# Side-chain recognition between a nanobody and a Pseudomonas ABM domain protein

The target was an ABM domain-containing protein from Pseudomonas, possibly represented by a single domain. The binder was a 119-residue nanobody.

Target sequence: MLMQTHITVLDAPPGRCEELGGYLRDLLEPVRGLEGCVAFELHRDRQRWQLLGSWRSNADLDRYFHAPLLQEVLDSAWRSGAIQHLESRAA

Starting nanobody: EVQLVESGGGLVQPGGSLRLSCAASGFGFSFRVMSWVRQAPGKGLEWIGRINPLGTTKYNPSLQSLVTISRDNSKNTLYLQMNSLRAEDTATYYCARGGSENIPDMDYWGQGTTVTVSS

The two are predicted to dock like this:
Amino acid sequence: MLMQTHITVLDAPPGRCEELGGYLRDLLEPVRGLEGCVAFELHRDRQRWQLLGSWRSNADLDRYFHAPLLQEVLDSAWRSGAIQHLESRAA
Amino acid sequence: EVQLVESGGGLVQPGGSLRLSCAASGFGFSFRVMSWVRQAPGKGLEWIGRINPLGTTKYNPSLQSLVTISRDNSKNTLYLQMNSLRAEDTATYYCARGGSENIPDMDYWGQGTTVTVSS
């Protein structure tokens, strides 16, 4: 059974990687509670963060993109200047 | 700040095609659901469709055969391809951040670009 996987890659400005990580960790428990979420993980590769999600269906993944908490956390990180680069793609 | 700037509108003949662009800045475009909406003169807003960060689309069923929404996340640009245009497709076309069939879910809008389909 193929799950729908998604990766979000985020870079912080120099010296703010841990601050960005703090915003992203706040997503883990709420997103894991969303319908259709099979897995949702945060990984660090040097100064880069990756959010990896696995979803039962495209509809569940699409619902994740509309989740108000997700959007508010990312907006807060963006407004604070903690995000220098953000990329979203299929895994 | 968040800015959405549409372009590509103009005069086109019936049966013609047109590609609209929406340049986005001030937010993480590659993570956002984006929509196209249009408003014909003297009419209400009509949702055209939406596209999620991975390129998955949903369209207004009445417009699905006429339109294709795409995005280029590396250029922070949203596109609307329209084909087989008719006079009733004359409207101002807006890009918006967010969206579902319920237009009030959209939080930021562009100023719009006008498409006129006329002989």
């Amino acid at each position: 059974m193929l799950m729908q996987t998604h990766i979000t890659v985020l870079d912080a400005p120099p010296g703010r990687c841990e601050e960005l990580g703090g915003y992203l960790r706040d997503l883990l428990e709420p997103v894991r509670g969303l319908e259709g979420c099979v897995a949702f993980e945060l990984h660090r590769d040097r100064q880069r963060w990756q959010l990896l999600g696995s979803w039962r269906s495209n509809a569940d993944l699409d619902r994740y993109f509309h989740a108000p908490l997700l959007q508010e956390v990312l907006d807060s990180a963006w407004r604070s200047g903690a995000i220098q680069h953000l990329e979203s793609r299929a895994a | 700040e968040v800015q959405l700037v549409e372009s590509g509108g103009g005069l086109v003949q019936p049966g013609g095609s047109l590609r609209l662009s929406c340049a986005a800045s001030g937010f993480g475009f590659s993570f956002r659901v984006m929509s196209w909406v249009r408003q014909a003169p003297g009419k209400g807003l009509e949702w055209i469709g939406r596209i999620n960060p991975l390129g998955t689309t949903k369209y207004n069923p009445s417009l699905q055969s006429l339109v294709t929404i795409s995005r280029d996340n590396s250029k922070n640009t949203l596109y609307l391809q329209m084909n087989s245009l008719r006079a009733e497709d004359t409207a101002t076309y807006y890009c918006a951040r967010g969206g579902s069939e319920n237009i009030p879910d959209m939080d930021y809008w562009g100023q719009g670009t006008t498409v006129t389909v006329s002989s």

The site on the target comprised helical residues between Leu61 and Trp78, loop residue Ile83, and strand residues including His6, Thr8 and Leu86. Numbering is sequential along each chain rather than by an antibody scheme. All structures and binding outcomes here were computed, not measured.

## 1. Arg97→Tyr

Binder Arg97, in CDR3, formed a salt bridge with target Asp75. Its mutation to tyrosine was predicted to be neutral for binding, and the starting design remained the running best. Tyrosine found no lasting partner, suggesting that the bridge contributed little.

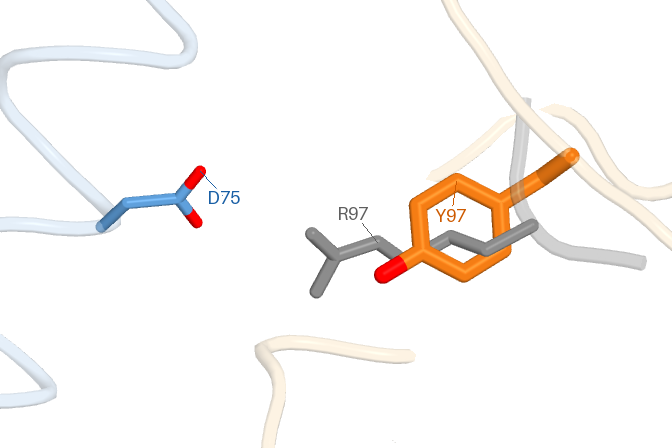
Arg97→Tyr beside target Asp75, with the old side chain gray, the new one orange and the target residue blue. The close-ups each come from a single predicted structure, whose polar contacts are dashed; the description keeps to bonds found in a majority of the models.

## 2. Gly99→Glu

The backbone of binder Gly99, in CDR3, hydrogen-bonded to target His66. With the running best as the baseline, Gly99→Glu lowered predicted affinity. Glutamate bonded to and lay against His66, but its charge approached target Asp62, making repulsion a likely cost.

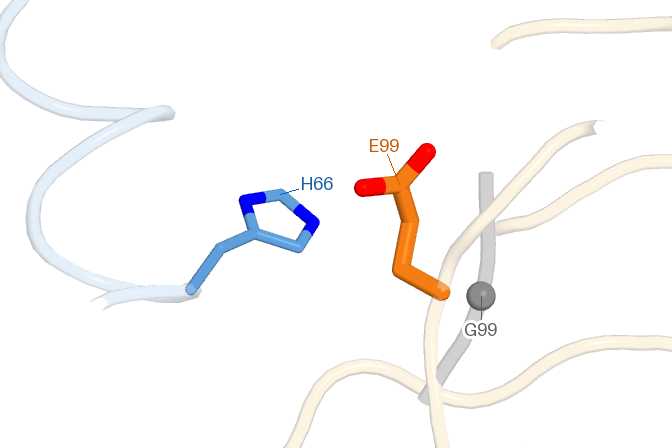
Gly99→Glu beside target His66.

## 3. Arg32→Thr

Binder Arg32, in CDR1, rested against target Gln71, hydrogen-bonded to it and paired with target Asp75. The computed verdict on Arg32→Thr was an equivalent binder, and arginine stayed. Threonine only grazed Gln71, so arginine's contacts apparently offered little net benefit in this background.

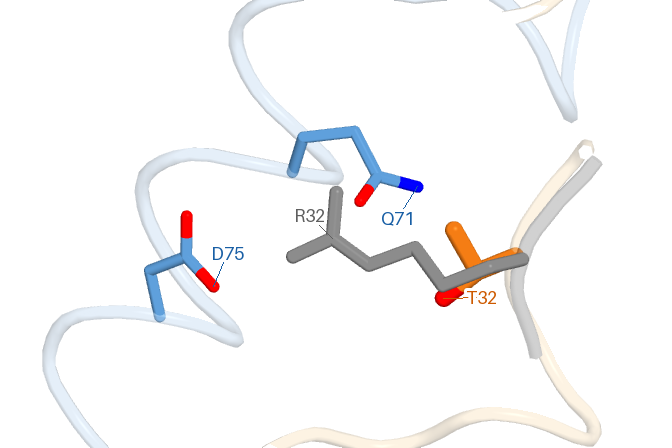
Arg32→Thr with target Gln71 and Asp75.

## 4. Gly28→Leu/Phe31→Tyr

In the binder's CDR1, Gly28 scarcely reached target Trp78, while Phe31 lay against target Leu74 and Leu86. Per the model, binding after Gly28→Leu/Phe31→Tyr moved upward, and this candidate became the running best.

Leu28 packed against Trp78. Tyr31 kept phenylalanine's partners and added target His6, Thr8, Tyr64, Phe65 and Leu70, hydrogen-bonding to Thr8 and Tyr64 and, through its backbone, to Gln71. Binder Gly26 and Ser30 lost their hydrogen bonds, and binder Leu54 left target Leu61. Broader nonpolar contact and a satisfied hydroxyl probably outweighed these losses, though the pair left each mutation's share unresolved.

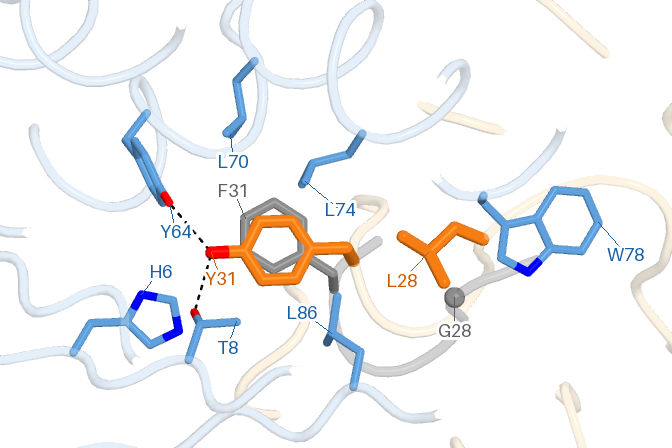
Gly28→Leu/Phe31→Tyr with target His6, Thr8, Tyr64, Leu70, Leu74, Trp78 and Leu86.

## 5. Leu54→Ile

Binder Leu54, in CDR2, now touched target His6, Phe65, Ser88 and Arg89. Following Leu54→Ile, the target was expected to be bound better than by the running best, and the mutation was carried forward. Isoleucine retained only the packing against Arg89, so the contacts did not explain the gain.

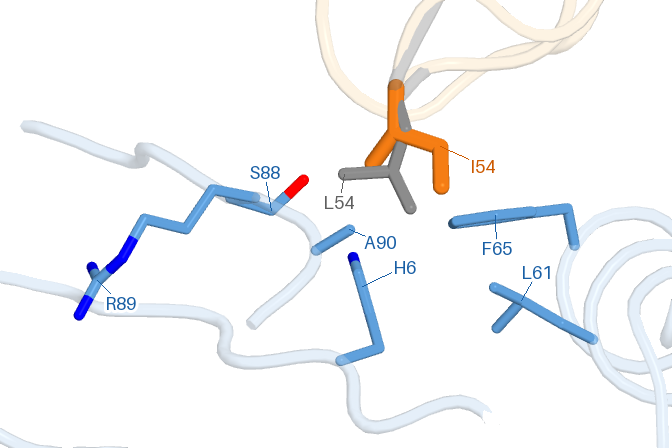
Leu54→Ile with target His6, Leu61, Phe65, Ser88, Arg89 and Ala90.

## 6. Asn52→Lys

Binder Asn52, in CDR2, hydrogen-bonded to target Asp62 and leaned on target Phe65. With Asn52→Lys, predicted affinity fell sharply. No reliable bound arrangement emerged. Although its charge complemented Asp62, lysine may have been too long for the space.

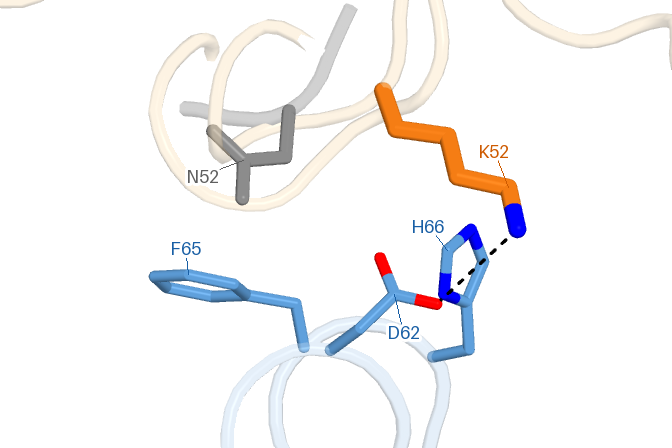
Asn52→Lys with target Asp62, Phe65 and His66.

## 7. Tyr31→Trp/Asn52→Thr

Binder Tyr31 hydrogen-bonded to target Thr8, Tyr64 and Gln71, and binder Asn52 to target Asp62. Tyr31→Trp/Asn52→Thr was predicted to be strongly unfavorable for binding.

Tryptophan preserved most of the ring packing and threonine still touched target Phe65, but all those hydrogen bonds disappeared. Binder Ile54 gained contact with target Phe65 and Ser88. Packing apparently could not replace polar pairing, although either mutation might have dominated.

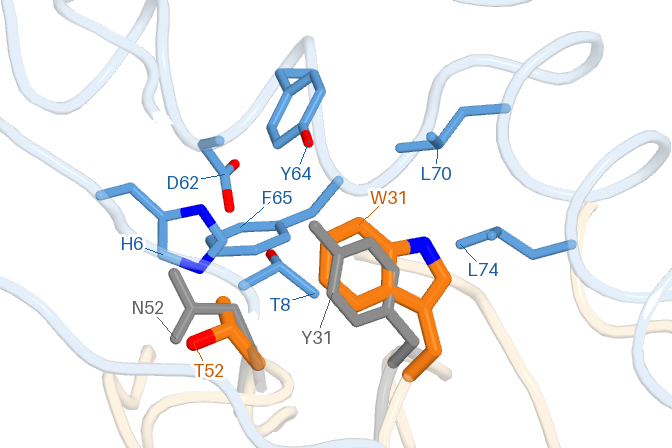
Tyr31→Trp/Asn52→Thr with target His6, Thr8, Asp62, Tyr64, Phe65, Leu70 and Leu74.

## 8. Arg32→Tyr

Binder Arg32 still touched and hydrogen-bonded to target Gln71, now without its salt bridge. Against the running best, Arg32→Tyr greatly lowered computed affinity. Tyrosine contacted target Gln71 and Asp75 and bonded to the latter, while the backbone of binder Tyr31 lost its bond to Gln71. The ring may have disturbed its neighbor's seating.

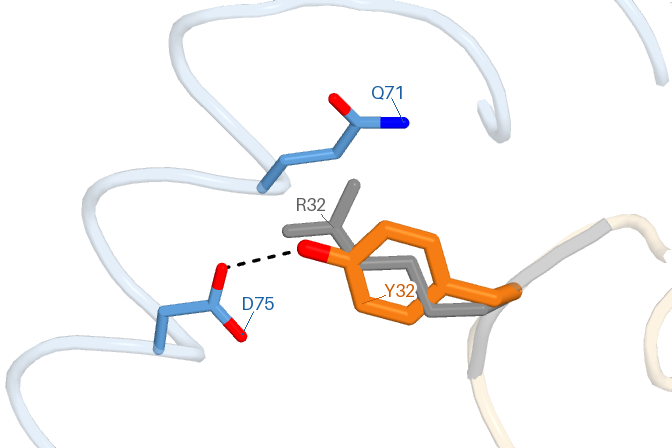
Arg32→Tyr with target Gln71 and Asp75.

## 9. Val33→Asn

Binder Val33, in CDR1, sat against target His66. For Val33→Asn, the modelled verdict was an impaired binder. Asparagine merely brushed target Asp62, Phe65 and His66, and binder Gly99 lost its backbone bond to His66. Valine's compact nonpolar shape probably helped position the histidine.

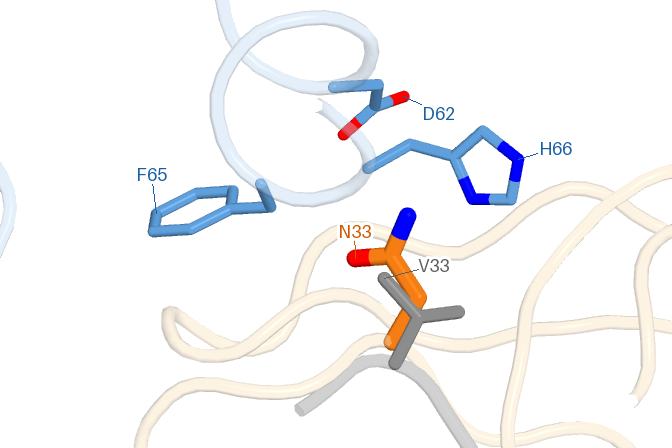
Val33→Asn with target Asp62, Phe65 and His66.

## 10. Leu28→Ala/Arg32→Tyr

Binder Leu28 rested on target Trp78, and binder Arg32 engaged target Gln71. Modelled binding after Leu28→Ala/Arg32→Tyr moved far downward from the running best.

Alanine still touched Trp78, and tyrosine bonded to target Asp75, but binder Tyr31 again lost its bond to Gln71. Since Arg32→Tyr alone had carried a large penalty, alanine's effect could not be separated.

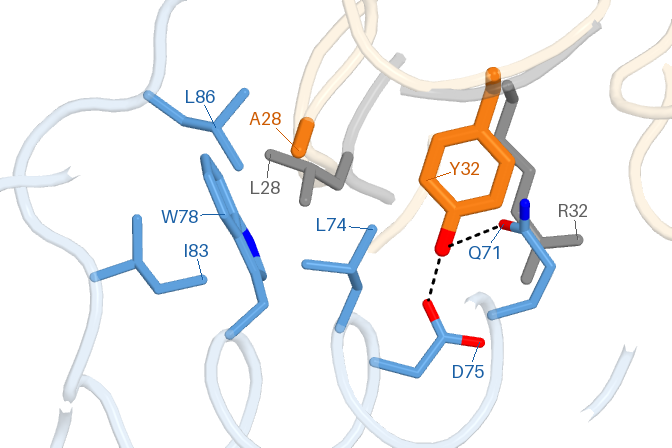
Leu28→Ala/Arg32→Tyr with target Gln71, Leu74, Asp75, Trp78, Ile83 and Leu86.

## 11. Val33→Asp

Binder Val33 offered target His66 a nonpolar surface. Following Val33→Asp, the target was expected to be bound far worse than by the running best. Aspartate touched and hydrogen-bonded to His66 but brought negative charge near target Asp62. As with asparagine, binder Gly99 lost its backbone bond, and repulsion plausibly deepened the penalty.

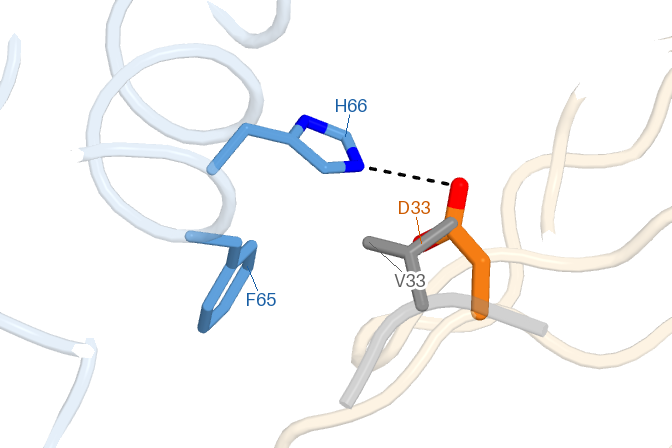
Val33→Asp with target Phe65 and His66.

## 12. Arg50→Tyr

Binder Arg50, in CDR2, made a salt bridge with target Asp62. With Arg50→Tyr, predicted affinity rose, and the candidate became the running best.

Tyrosine hydrogen-bonded to Asp62 and packed against both it and target His66. Binder Val33 and Ile54 gained contact with target Phe65, while Ile54 left target Arg89. A ring that added packing and still supplied a polar partner apparently suited this patch better than a flexible charge.

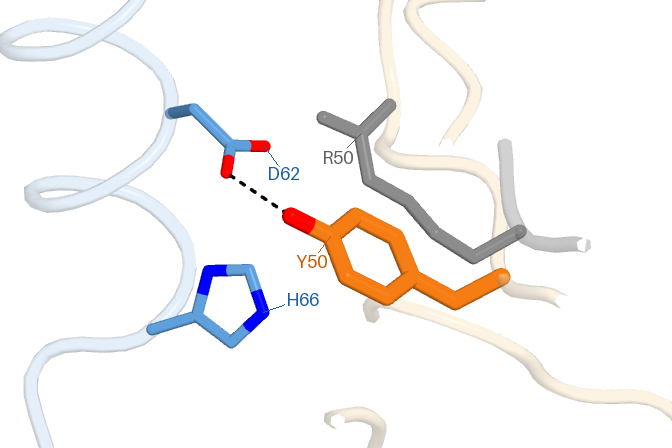
Arg50→Tyr with target Asp62 and His66.

## 13. Arg32→Tyr

In the binder carrying Tyr50, Arg32 retained its packing and hydrogen bond with target Gln71. Arg32→Tyr was computed to be unfavorable for binding. The ring touched Gln71, but neither it nor binder Tyr31 hydrogen-bonded there, again suggesting a disturbed CDR1.

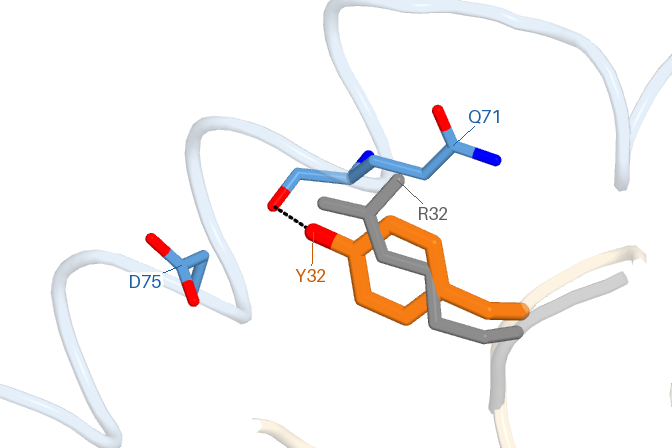
Arg32→Tyr beside target Gln71 and Asp75.

## 14. Ser30→Trp/Gly99→Tyr

Binder Ser30 skimmed target Leu86, while binder Gly99 bonded to target His66. Relative to the running best, Ser30→Trp/Gly99→Tyr lowered predicted affinity steeply.

Tryptophan lay along target Leu86, Glu87 and Ser88 and hydrogen-bonded to the Leu86 backbone. Tyr99 lost the backbone bond and hardly reached His66. Together with the glutamate result, this suggested a preference for glycine, although tryptophan could also have contributed.

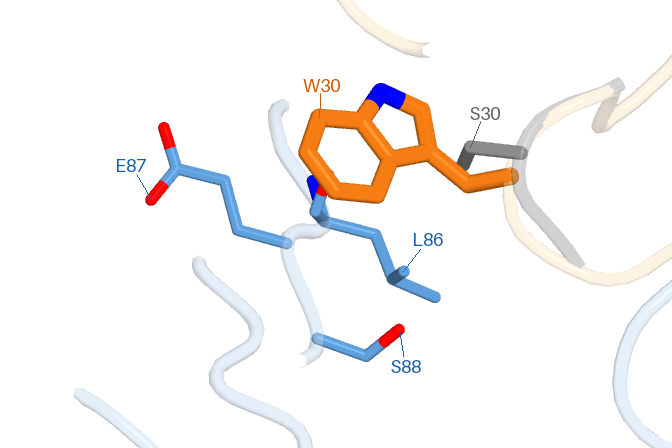
Ser30→Trp with target Leu86, Glu87 and Ser88.

## 15. Leu28→Ala/Tyr50→Arg

Binder Leu28 now contacted target Trp78 and Leu86, and binder Tyr50 engaged target Asp62 and His66. The computed verdict on Leu28→Ala/Tyr50→Arg was a severely impaired binder.

Alanine kept only Trp78. Salt bridges returned between binder Arg50 and target Asp62 and between binder Arg32 and target Asp75, but apparently did not offset the packing lost across the mutated positions.

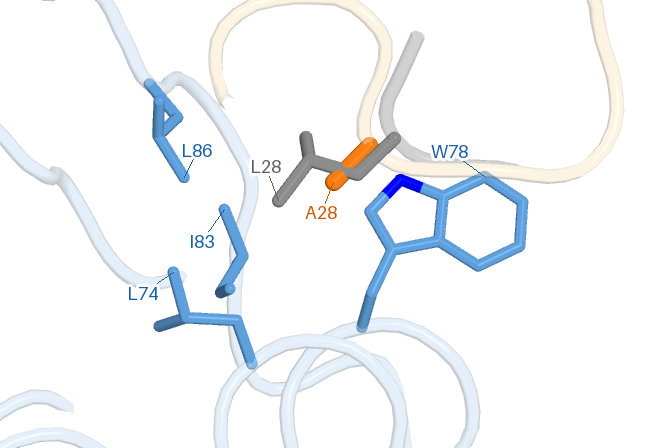
Leu28→Ala with target Leu74, Trp78, Ile83 and Leu86.

## 16. Arg32→Asn/Tyr50→Trp

Binder Arg32 and Tyr50 hydrogen-bonded to target Gln71 and Asp62, respectively. Per the model, binding after Arg32→Asn/Tyr50→Trp dropped far below the running best. Asparagine made no persistent contact, while tryptophan touched Asp62 without bonding and gave up target His66. Losses at either position could have been responsible.

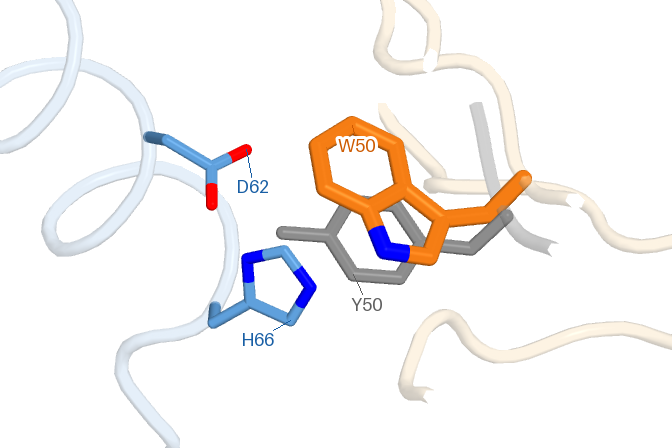
Tyr50→Trp with target Asp62 and His66.

## What the predictions favored

Candidate 12 was the overall best, carrying Gly28→Leu/Phe31→Tyr/Arg50→Tyr/Leu54→Ile. It was predicted to bind far better than the start, with a confidently modelled interface.

Final nanobody: EVQLVESGGGLVQPGGSLRLSCAASGFLFSYRVMSWVRQAPGKGLEWIGYINPIGTTKYNPSLQSLVTISRDNSKNTLYLQMNSLRAEDTATYYCARGGSENIPDMDYWGQGTTVTVSS

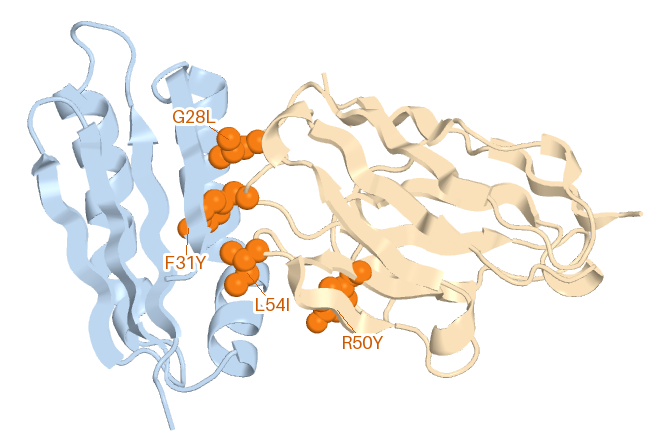
The final complex, with the target pale blue, the binder pale orange and side chains differing from the start as orange spheres.

The predictions favored an interface carried by CDR1 and CDR2, with side chains that combined packing and hydrogen bonding. Binder Tyr31 lay among nonpolar residues while reaching target Thr8 and Tyr64, and binder Tyr50 and the short, polar Asn52 shared target Asp62. Aliphatic binder residues completed the surface: Leu28 against target Trp78 and Leu86, Val33 against Phe65 and His66, and Ile54 against Leu61 and Phe65. The best candidate also kept Arg32 beside target Gln71 and the Gly99 backbone bond to target His66.

The predictions disfavored acidic side chains near target Asp62 and, on the binder, polar replacements for Val33, lysine at 52 and tyrosine at 32. Tryptophan at 30, 31 or 50 appeared only in poorly ranked double mutants, so its own cost remained uncertain. Salt bridges seemed to matter less than close packing with well-placed hydrogen bonds.